# Tuning an antibody Fv against a Hydrogenophaga integrase

The target is an integrase from Hydrogenophaga, possibly a single domain of it: MNLASRQRPHRTPSVKDVARIRSQLEHSISDCPSDAAQRLRKKIAQTRSPQELWLLRNDAYQLISQQHDQSVAADRINRLIRFFEGWLDPKQLVRIK

The starting antibody Fv, with heavy (H:) and light (L:) chains each numbered sequentially: VH: QVQLVQSGAEVKKPGSSVKVSCKASGGTLSDVPVSWVRQAPGQGLEWMGWIFTSSGKANYAQKFQGRVIITADESSNTAYMELNSLKSEDTAVYYCAKRQYRGYDDSGYTRWRMETIWGQGTMVTVSS VL: DIVLTQTPLSLPVSLGDQASISCRSSQSLLNSNGVTFLHWYLQKPGQSPKLLIYKVSNRASGVPDRFSGSGSGTDFTLKISRVEAEDLGVYFCSQHDDDGRLTFGAGTKLELK

Predicted complex (target, then binder):
């Protein structure tokens, strides 16, 4: 079995498409003041692929959980899913309970 | 500044329902849940539930499960609390509230502090 | 649901006194992230509650430094180093869990002797 062929390169996002996704992820942590949050903002700003931005959601979840609680973190991260649809394999876009 | 403005006082008969509104101005309700909290005269505070206004997801205190319905209209920036099968014990002031973190500058240094925004309260009186 | 027990229920003071209010929870409030969502509010007659302390020990916006919070696990304390007239009212502790479910203590009335 070959896992390397699981990618779907049919659709290349434009700079605007990536910027839209980036903006939503940045907004999710806009009220998180820690040094870790500032480091994540810098990393988000430098990130240019939907796959890499999606992986950063884990760090965002952790920051939001610490600032607010897990219900707020889950709500904010789950609201990001729609902006990744069409760019990533749907099996990757798992909701947080 | 975010402000929460609630609908006016209501007098209700036992067995009826009440629906209280909570409209935000100067900001949005979307990034943290809106909670509903009540206080009977001379008594403490009692959490009823919360809602995330954009998703419509709500969570209720066990005491009110089955009697309370919390909803929201994101386009009007308004949350609602409906309490059914009213009893005299439901006579209380009903508040909506949300928390937020606010940054402020102090000589080039930004500090973040939590604050809570409360509506003015809505008196609901249940009497025969 | 988590029960919060406040003591005392009434605390008579003279202006300038130090005041101390206890809040004890029925179970530990230390969550899986190592955070404790234990908060303190002041409610004056005819007003909505006002946040004083959040996450055990952090002062909310506009709260003077004579207010301090401490504690861990199940035992928490609010202290006022020098009571002023504007500090009179009912103090509530509150907690929320990781699902955002809130509970409140019954309140402590801070009043003049």
């Amino acid at each position: 079995m070959n896992l390397a062929s699981r990618q779907r390169p049919h659709r290349t996002p434009s700079v605007k498409d990536v910027a839209r996704i980036r903006s939503q992820l940045e907004h999710s942590i806009s009220d998180c003041p820690s040094d870790a949050a500032q480091r994540l903002r810098k990393k988000i700003a430098q990130t240019r692929s939907p796959q890499e931005l999606w992986l950063l959601r884990n760090d965002a979840y952790q920051l939001i959980s610490q600032q607010h609680d897990q219900s707020v973190a889950a709500d904010r991260i789950n609201r990001l899913i729609r902006f990744f649809e069409g760019w990533l394999d749907p099996k990757q876009l798992v909701r947080i309970k | 500044q975010v402000q929460l403005v609630q609908s006016g006082a209501e007098v209700k008969k036992p067995g009826s329902s009440v629906k209280v509104s909570c409209k935000a101005s100067g900001g949005t309700l979307s990034d943290v849940p809106v909670s509903w909290v009540r206080q009977a005269p001379g008594q403490g505070l009692e959490w009823m539930g919360w809602i995330f206004t954009s998703s419509g997801k709500a969570n209720y205190a066990q005491k009110f499960q089955g009697r309370v319905i919390i909803t929201a209209d994101e386009s009007s920036n308004t949350a609602y609390m409906e309490l059914n099968s009213l009893k005299s014990e439901d006579t209380a002031v009903y508040y909506c509230a949300k928390r937020q973190y606010r940054g402020y500058d102090d000589s080039g240094y930004t500090r973040w502090r939590m604050e809570t925004i409360w509506g003015q309260g809505t008196m609901v009186t249940v009497s025969s | 649901d988590i029960v919060l027990t406040q003591t005392p229920l009434s605390l008579p003071v003279s202006l300038g006194d130090q005041a101390s209010i206890s809040c004890r929870s029925s179970q530990s409030l230390l969550n899986s992230n190592g955070v404790t969502f234990l908060h303190w509010y002041l409610q004056k007659p005819g007003q909505s509650p006002k946040l004083l302390i959040y996450k055990v020990s952090n002062r909310a916006s506009g709260v003077p430094d004579r207010f301090s919070g401490s504690g861990s696990g199940t035992d928490f304390t609010l202290k006022i180093s020098r009571v002023e007239a504007e500090d009179l009212g009912v103090y509530f502790c509150s907690q929320h869990d990781d699902d955002g479910r809130l509970t409140f203590g019954a309140g402590t009335k801070l009043e003049l002797k």

Every structure and outcome here is a model's prediction rather than an experimental result.

## 1. Positions H:54, H:101 and L:37

How does a variant with S to T at position H:54, Y to Q at position H:101 and F to L at position L:37 fare against the starting design? It is predicted to fare worse.

H:S54 hydrogen-bonds to the target's R79 (target residues carry no prefix), which threonine only grazes. H:Y101 lies against Q67 and H68 and bonds to the Q67 backbone, whereas glutamine turns toward D31. Leucine gives up most of L:F37's packing on H68 and D69. Any of these losses could contribute, and the starting design remains the running best.

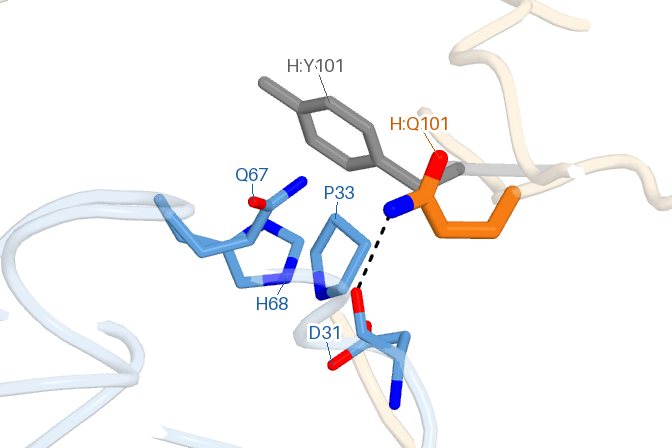
Y to Q at position H:101, with the old side chain gray, the new one orange, and target residues D31, P33, Q67 and H68 blue. Here and below, any dashes link polar atoms that lie close in one sampled model; some don't hold up in repeat predictions, and the text doesn't count them.

## 2. Position L:100

What's the predicted binding outcome of G to D at position L:100? A reduction.

The glycine in CDR-L3 only skims D69 and S71. Aspartate presses against D69, so repulsion between like charges is a likely cause. Elsewhere, H:D31 loses its salt bridge to R79.

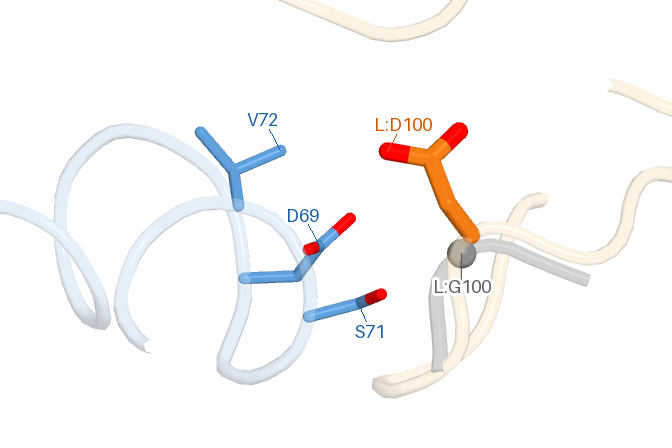
G to D at position L:100, beside the target's D69, S71 and V72.

## 3. Position H:32

Does V to T at position H:32 raise, lower or preserve predicted binding? It raises it, and this variant becomes the running best.

Threonine keeps valine's branched shape while adding a hydroxyl. Both make only glancing contact with H68 and R76 from CDR-H1, so the contacts don't explain the gain.

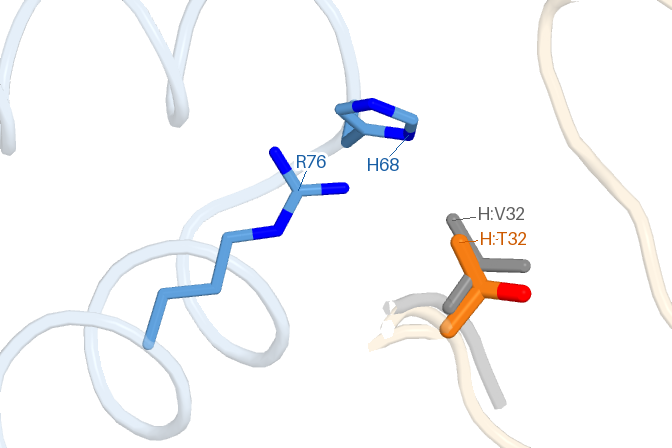
V to T at position H:32, with the target's H68 and R76.

## 4. Position L:98

Can you tell me whether D to T at position L:98 improves or worsens binding? The prediction is that it worsens it.

Both residues rest on Q70 and form backbone-to-backbone hydrogen bonds with Q70 and S71. The variant even adds bonds from L:K55 to Q66 and from L:D99 to S71, leaving the decline unexplained.

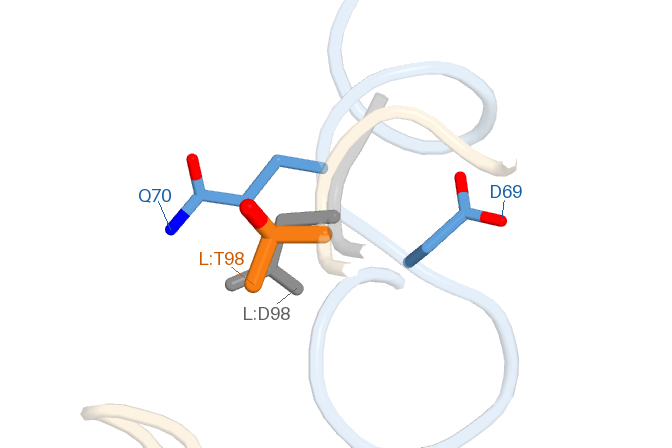
D to T at position L:98, with the target's D69 and Q70.

## 5. Positions H:33, H:52 and L:99

Do P to Y at position H:33, F to L at position H:52 and D to A at position L:99 leave affinity intact? No, predicted affinity drops sharply.

Tyrosine reaches further than proline, bonding to D69 and packing on V72, and L:A99 gains a backbone bond to S71. However, H:F52 covers S71, V72 and D75, while leucine keeps only D75. The H:D31 salt bridge to R79 also goes. Reduced coverage of this helix may matter, though no change is tested alone.

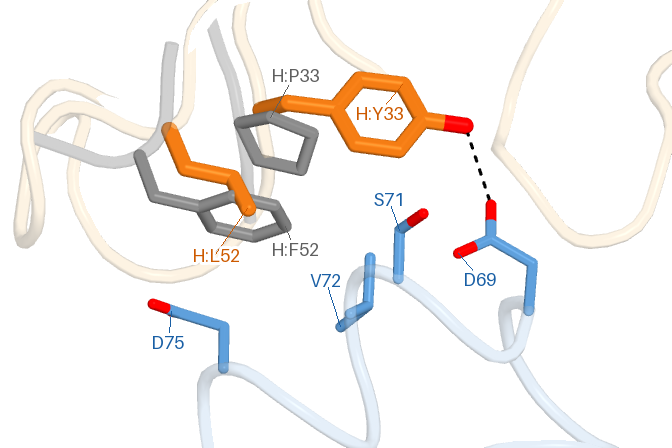
F to L at position H:52 and P to Y at position H:33, with the target's D69, S71, V72 and D75.

## 6. Positions H:54, H:55 and L:99

Do S to D at position H:54, S to D at position H:55 and D to W at position L:99 favor or disfavor binding? They strongly disfavor it in the model.

The CDR-H2 serines sit lightly against R79 and D75. H:D54 gains a salt bridge to R79, but both new aspartates lie close to the negative D75, and repulsion plausibly outweighs that gain. The tryptophan merely brushes Q70 and S71, and H:W50 stops packing on S71.

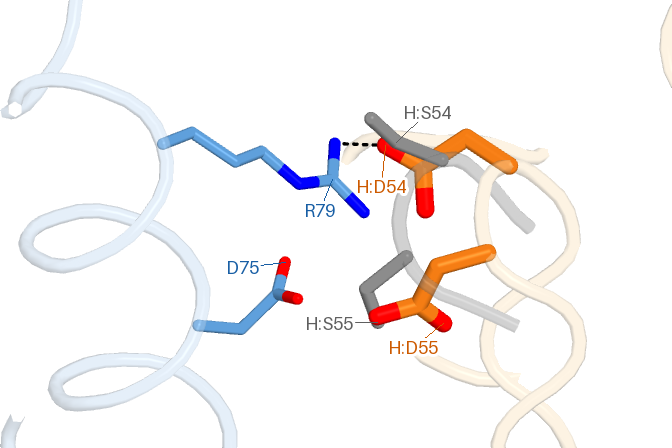
S to D at positions H:54 and H:55, with the target's D75 and R79.

## 7. Positions H:111 and L:37

How does a variant with R to S at position H:111 and F to M at position L:37 compare with the running best? It is predicted to fare better, and both changes are carried forward.

Neither residue at H:111 holds a lasting target contact. Methionine keeps the phenylalanine's packing on H68 but not on D69, while nearby L:N33 gains packing and a backbone hydrogen bond at S65. A flexible side chain might let CDR-L1 settle differently, but either change could be responsible.

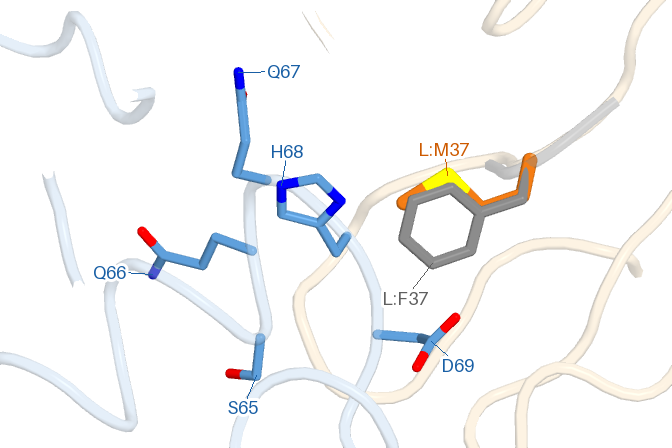
F to M at position L:37, beside target residues S65 through D69.

## 8. Positions L:33 and L:96

What's the predicted binding outcome of N to L at position L:33 with H to Y at position L:96? A large reduction.

Leucine packs on S65 and Q66 as asparagine does, but cannot make its side-chain hydrogen bonds to S65. Tyrosine retains the histidine's packing on D69 and adds a bond to the H68 backbone. The lost polar contacts are one plausible cause, and the bulkier ring is another.

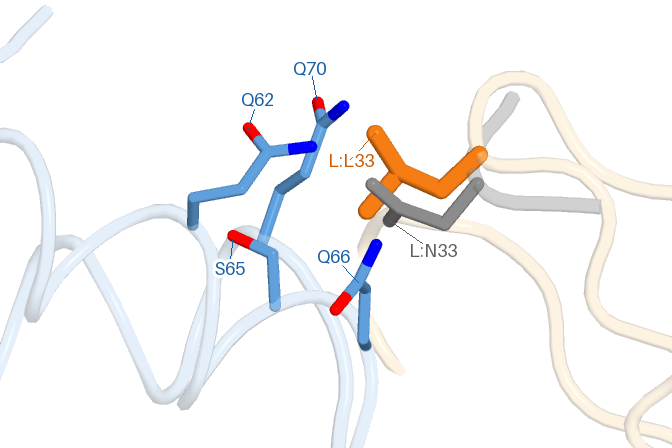
N to L at position L:33, with the target's Q62, S65, Q66 and Q70.

## 9. Position H:33

Does P to R at position H:33 raise, lower or preserve predicted binding? It lowers it.

Proline hardly reaches V72, whereas arginine forms a salt bridge with D69 and a hydrogen bond with S71. Its CDR-H1 neighbors H:S30 and H:D31, however, lose their backbone bonds to R79 and R76, and H:W50 comes off S71. In this setting, accommodating arginine seems to cost more than it returns.

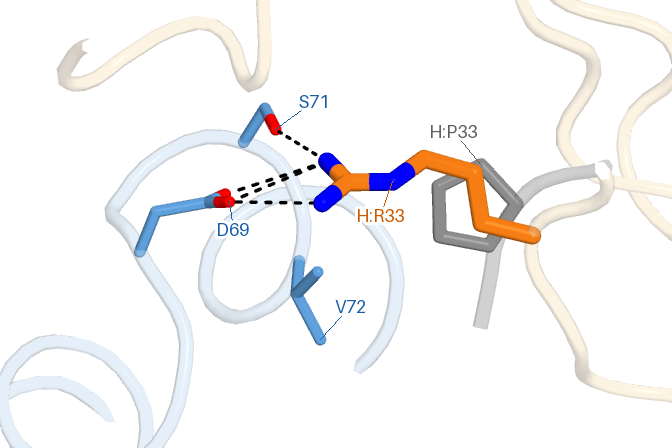
P to R at position H:33, with the target's D69, S71 and V72.

## 10. Positions H:101 and L:32

Can you tell me whether Y to H at position H:101 with S to D at position L:32 improves or worsens binding? The pair is predicted to worsen it.

Histidine still bonds to and packs on Q67, but lacks tyrosine's contact with H68. Aspartate loses L:S32's hydrogen bond to Q70, and L:N33 stops bonding to S65. A looser CDR-L1 grip may be part of the cost.

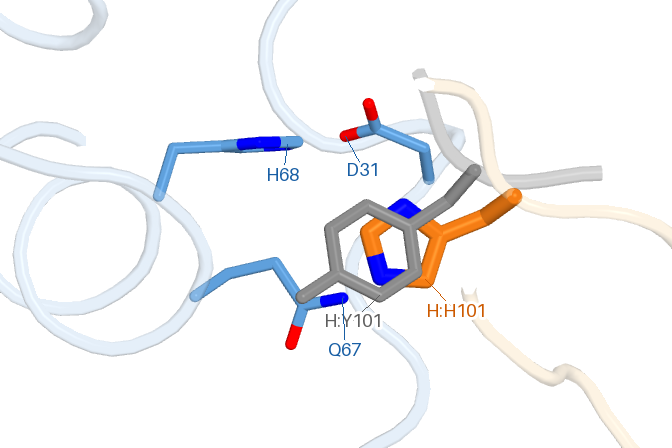
Y to H at position H:101, with the target's D31, Q67 and H68.

## 11. Positions H:52 and H:101

Do F to M at position H:52 and Y to D at position H:101 leave affinity intact? No, modeled affinity drops.

Methionine covers S71, V72 and D75 as phenylalanine does. Aspartate abandons the tyrosine's contacts with Q67 and H68, although H:R99 picks up a bond to H68. L:N33 again lets go of its bonds to S65. The contacts cannot assign the loss to either change.

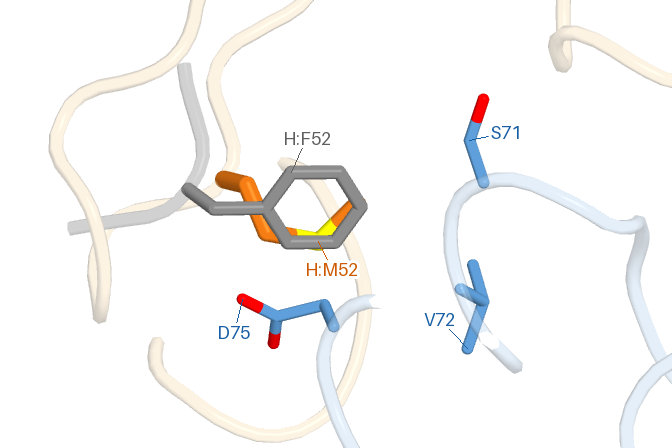
F to M at position H:52, with the target's S71, V72 and D75.

## 12. Positions H:33 and H:99

Do P to I at position H:33 and R to G at position H:99 favor or disfavor binding? They are predicted to disfavor it heavily.

The model cannot place this variant reliably, so its contacts are unknown. The proline contributes little contact, but H:R99 forms a salt bridge with D69. Glycine removes that charge and may loosen CDR-H3, making it a reasonable suspect.

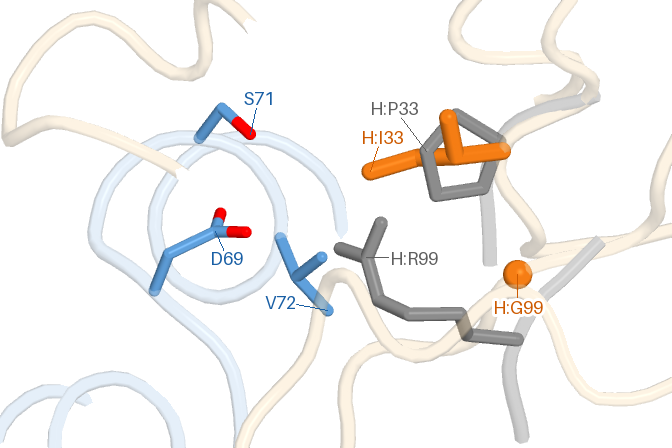
P to I at position H:33 and R to G at position H:99, overlaid on the running best's pose beside the target's D69, S71 and V72.

## 13. Positions H:50, H:54 and L:96

How does a variant with W to L at position H:50, S to M at position H:54 and H to K at position L:96 compare with the running best? It is predicted to fare worse.

Lysine adds a salt bridge to the histidine's packing on D69. Meanwhile, leucine loses the tryptophan's contact with S71, and methionine touches R79 without the serine's hydrogen bond. Those losses may outweigh the new charge pair.

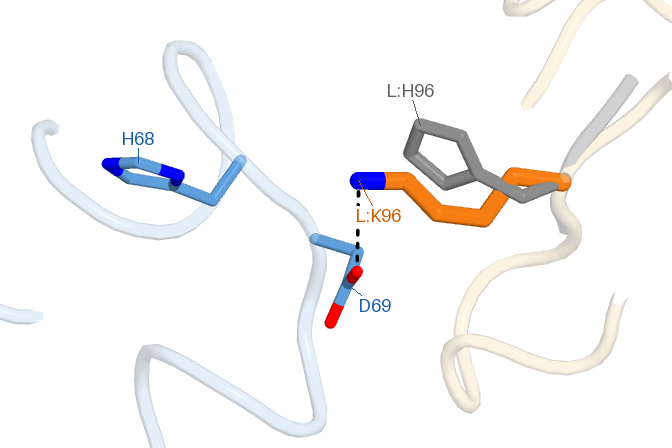
H to K at position L:96, with the target's H68 and D69.

## 14. Positions H:33, H:101 and L:37

What's the predicted binding outcome of P to R at position H:33, Y to D at position H:101 and M to F at position L:37? An improvement, giving a new running best.

Arginine again engages D69 and S71, and aspartate again leaves Q67 and H68. The restored phenylalanine spans Q66, H68 and D69, where methionine packs only on H68. The pose also shifts: CDR-H1 gives up hydrogen bonds to H27, R76 and R79, while H:R102 settles on H27 and D31 and H:R99 bonds to H68.

Both heavy-chain changes appear in earlier losing variants, so their value seems to depend on context, perhaps on CDR-H3 making up for what CDR-H1 releases.

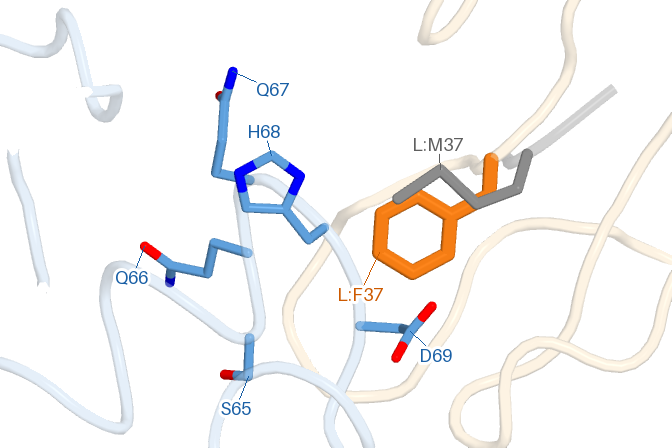
M to F at position L:37, beside target residues S65 through D69.

## 15. Positions H:50, H:104 and L:37

Do W to V at position H:50, Y to H at position H:104 and F to W at position L:37 raise, lower or preserve predicted binding? They lower it greatly.

No trustworthy pose emerges. H:Y104 has no stable target contact to lose, but valine may fall short of S71, where H:W50 packs. Tryptophan could also crowd the site L:F37 fills against Q66, H68 and D69.

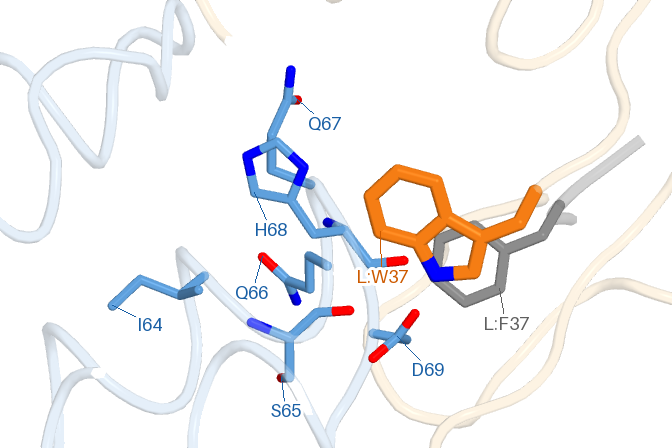
F to W at position L:37, overlaid on the running best's pose beside target residues I64 through D69.

## What this target wants from a binder

The best design overall is variant 14, confidently modeled and predicted to bind far better than the start: VH: QVQLVQSGAEVKKPGSSVKVSCKASGGTLSDTRVSWVRQAPGQGLEWMGWIFTSSGKANYAQKFQGRVIITADESSNTAYMELNSLKSEDTAVYYCAKRQDRGYDDSGYTSWRMETIWGQGTMVTVSS VL: DIVLTQTPLSLPVSLGDQASISCRSSQSLLNSNGVTFLHWYLQKPGQSPKLLIYKVSNRASGVPDRFSGSGSGTDFTLKISRVEAEDLGVYFCSQHDDDGRLTFGAGTKLELK

It carries V to T at position H:32, P to R at position H:33, Y to D at position H:101 and R to S at position H:111, with L:37 back to phenylalanine.

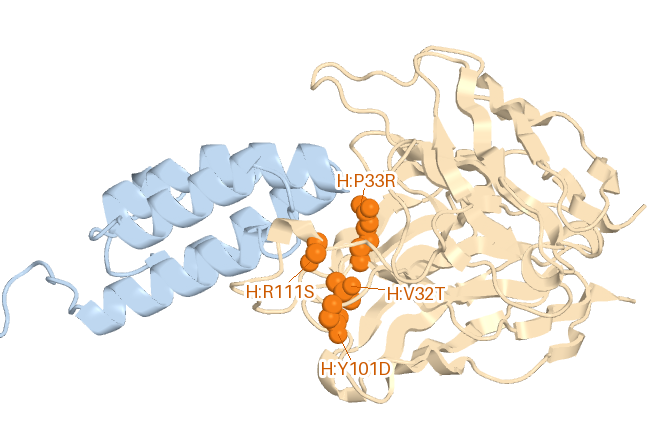
The final complex, with the target pale blue, the binder pale orange and side chains that differ from the start as orange spheres.

The predictions favor a positive partner for D69, initially H:R99 and finally H:R33, with H:R99 then bonding to H68. Around it they favor aromatic packing: H:W50 on S71, H:F52 across S71, V72 and D75, and L:F37 over Q66, H68 and D69, though methionine also serves there in one improved variant.

At the edges they favor polar side chains: H:D31 pairs with R79, L:N33 bonds to Q62, and L:K55 to Q66 and Q67. L:H96 rests on D69, and L:D98 is preferred to threonine although its hydrogen bonds use the backbone. In the final pose, H:R102, H:Y109 and H:W112 extend CDR-H3's packing over H27, S30, D31, Q38 and R41.

The predictions argue against acidic side chains beside D69 and, from combined changes only, against acids near D75, shrinking H:W50 or H:F52, and removing the polar groups of H:R99 or L:N33. A new salt bridge is no guarantee of improvement, and it is best judged alongside the contacts it displaces.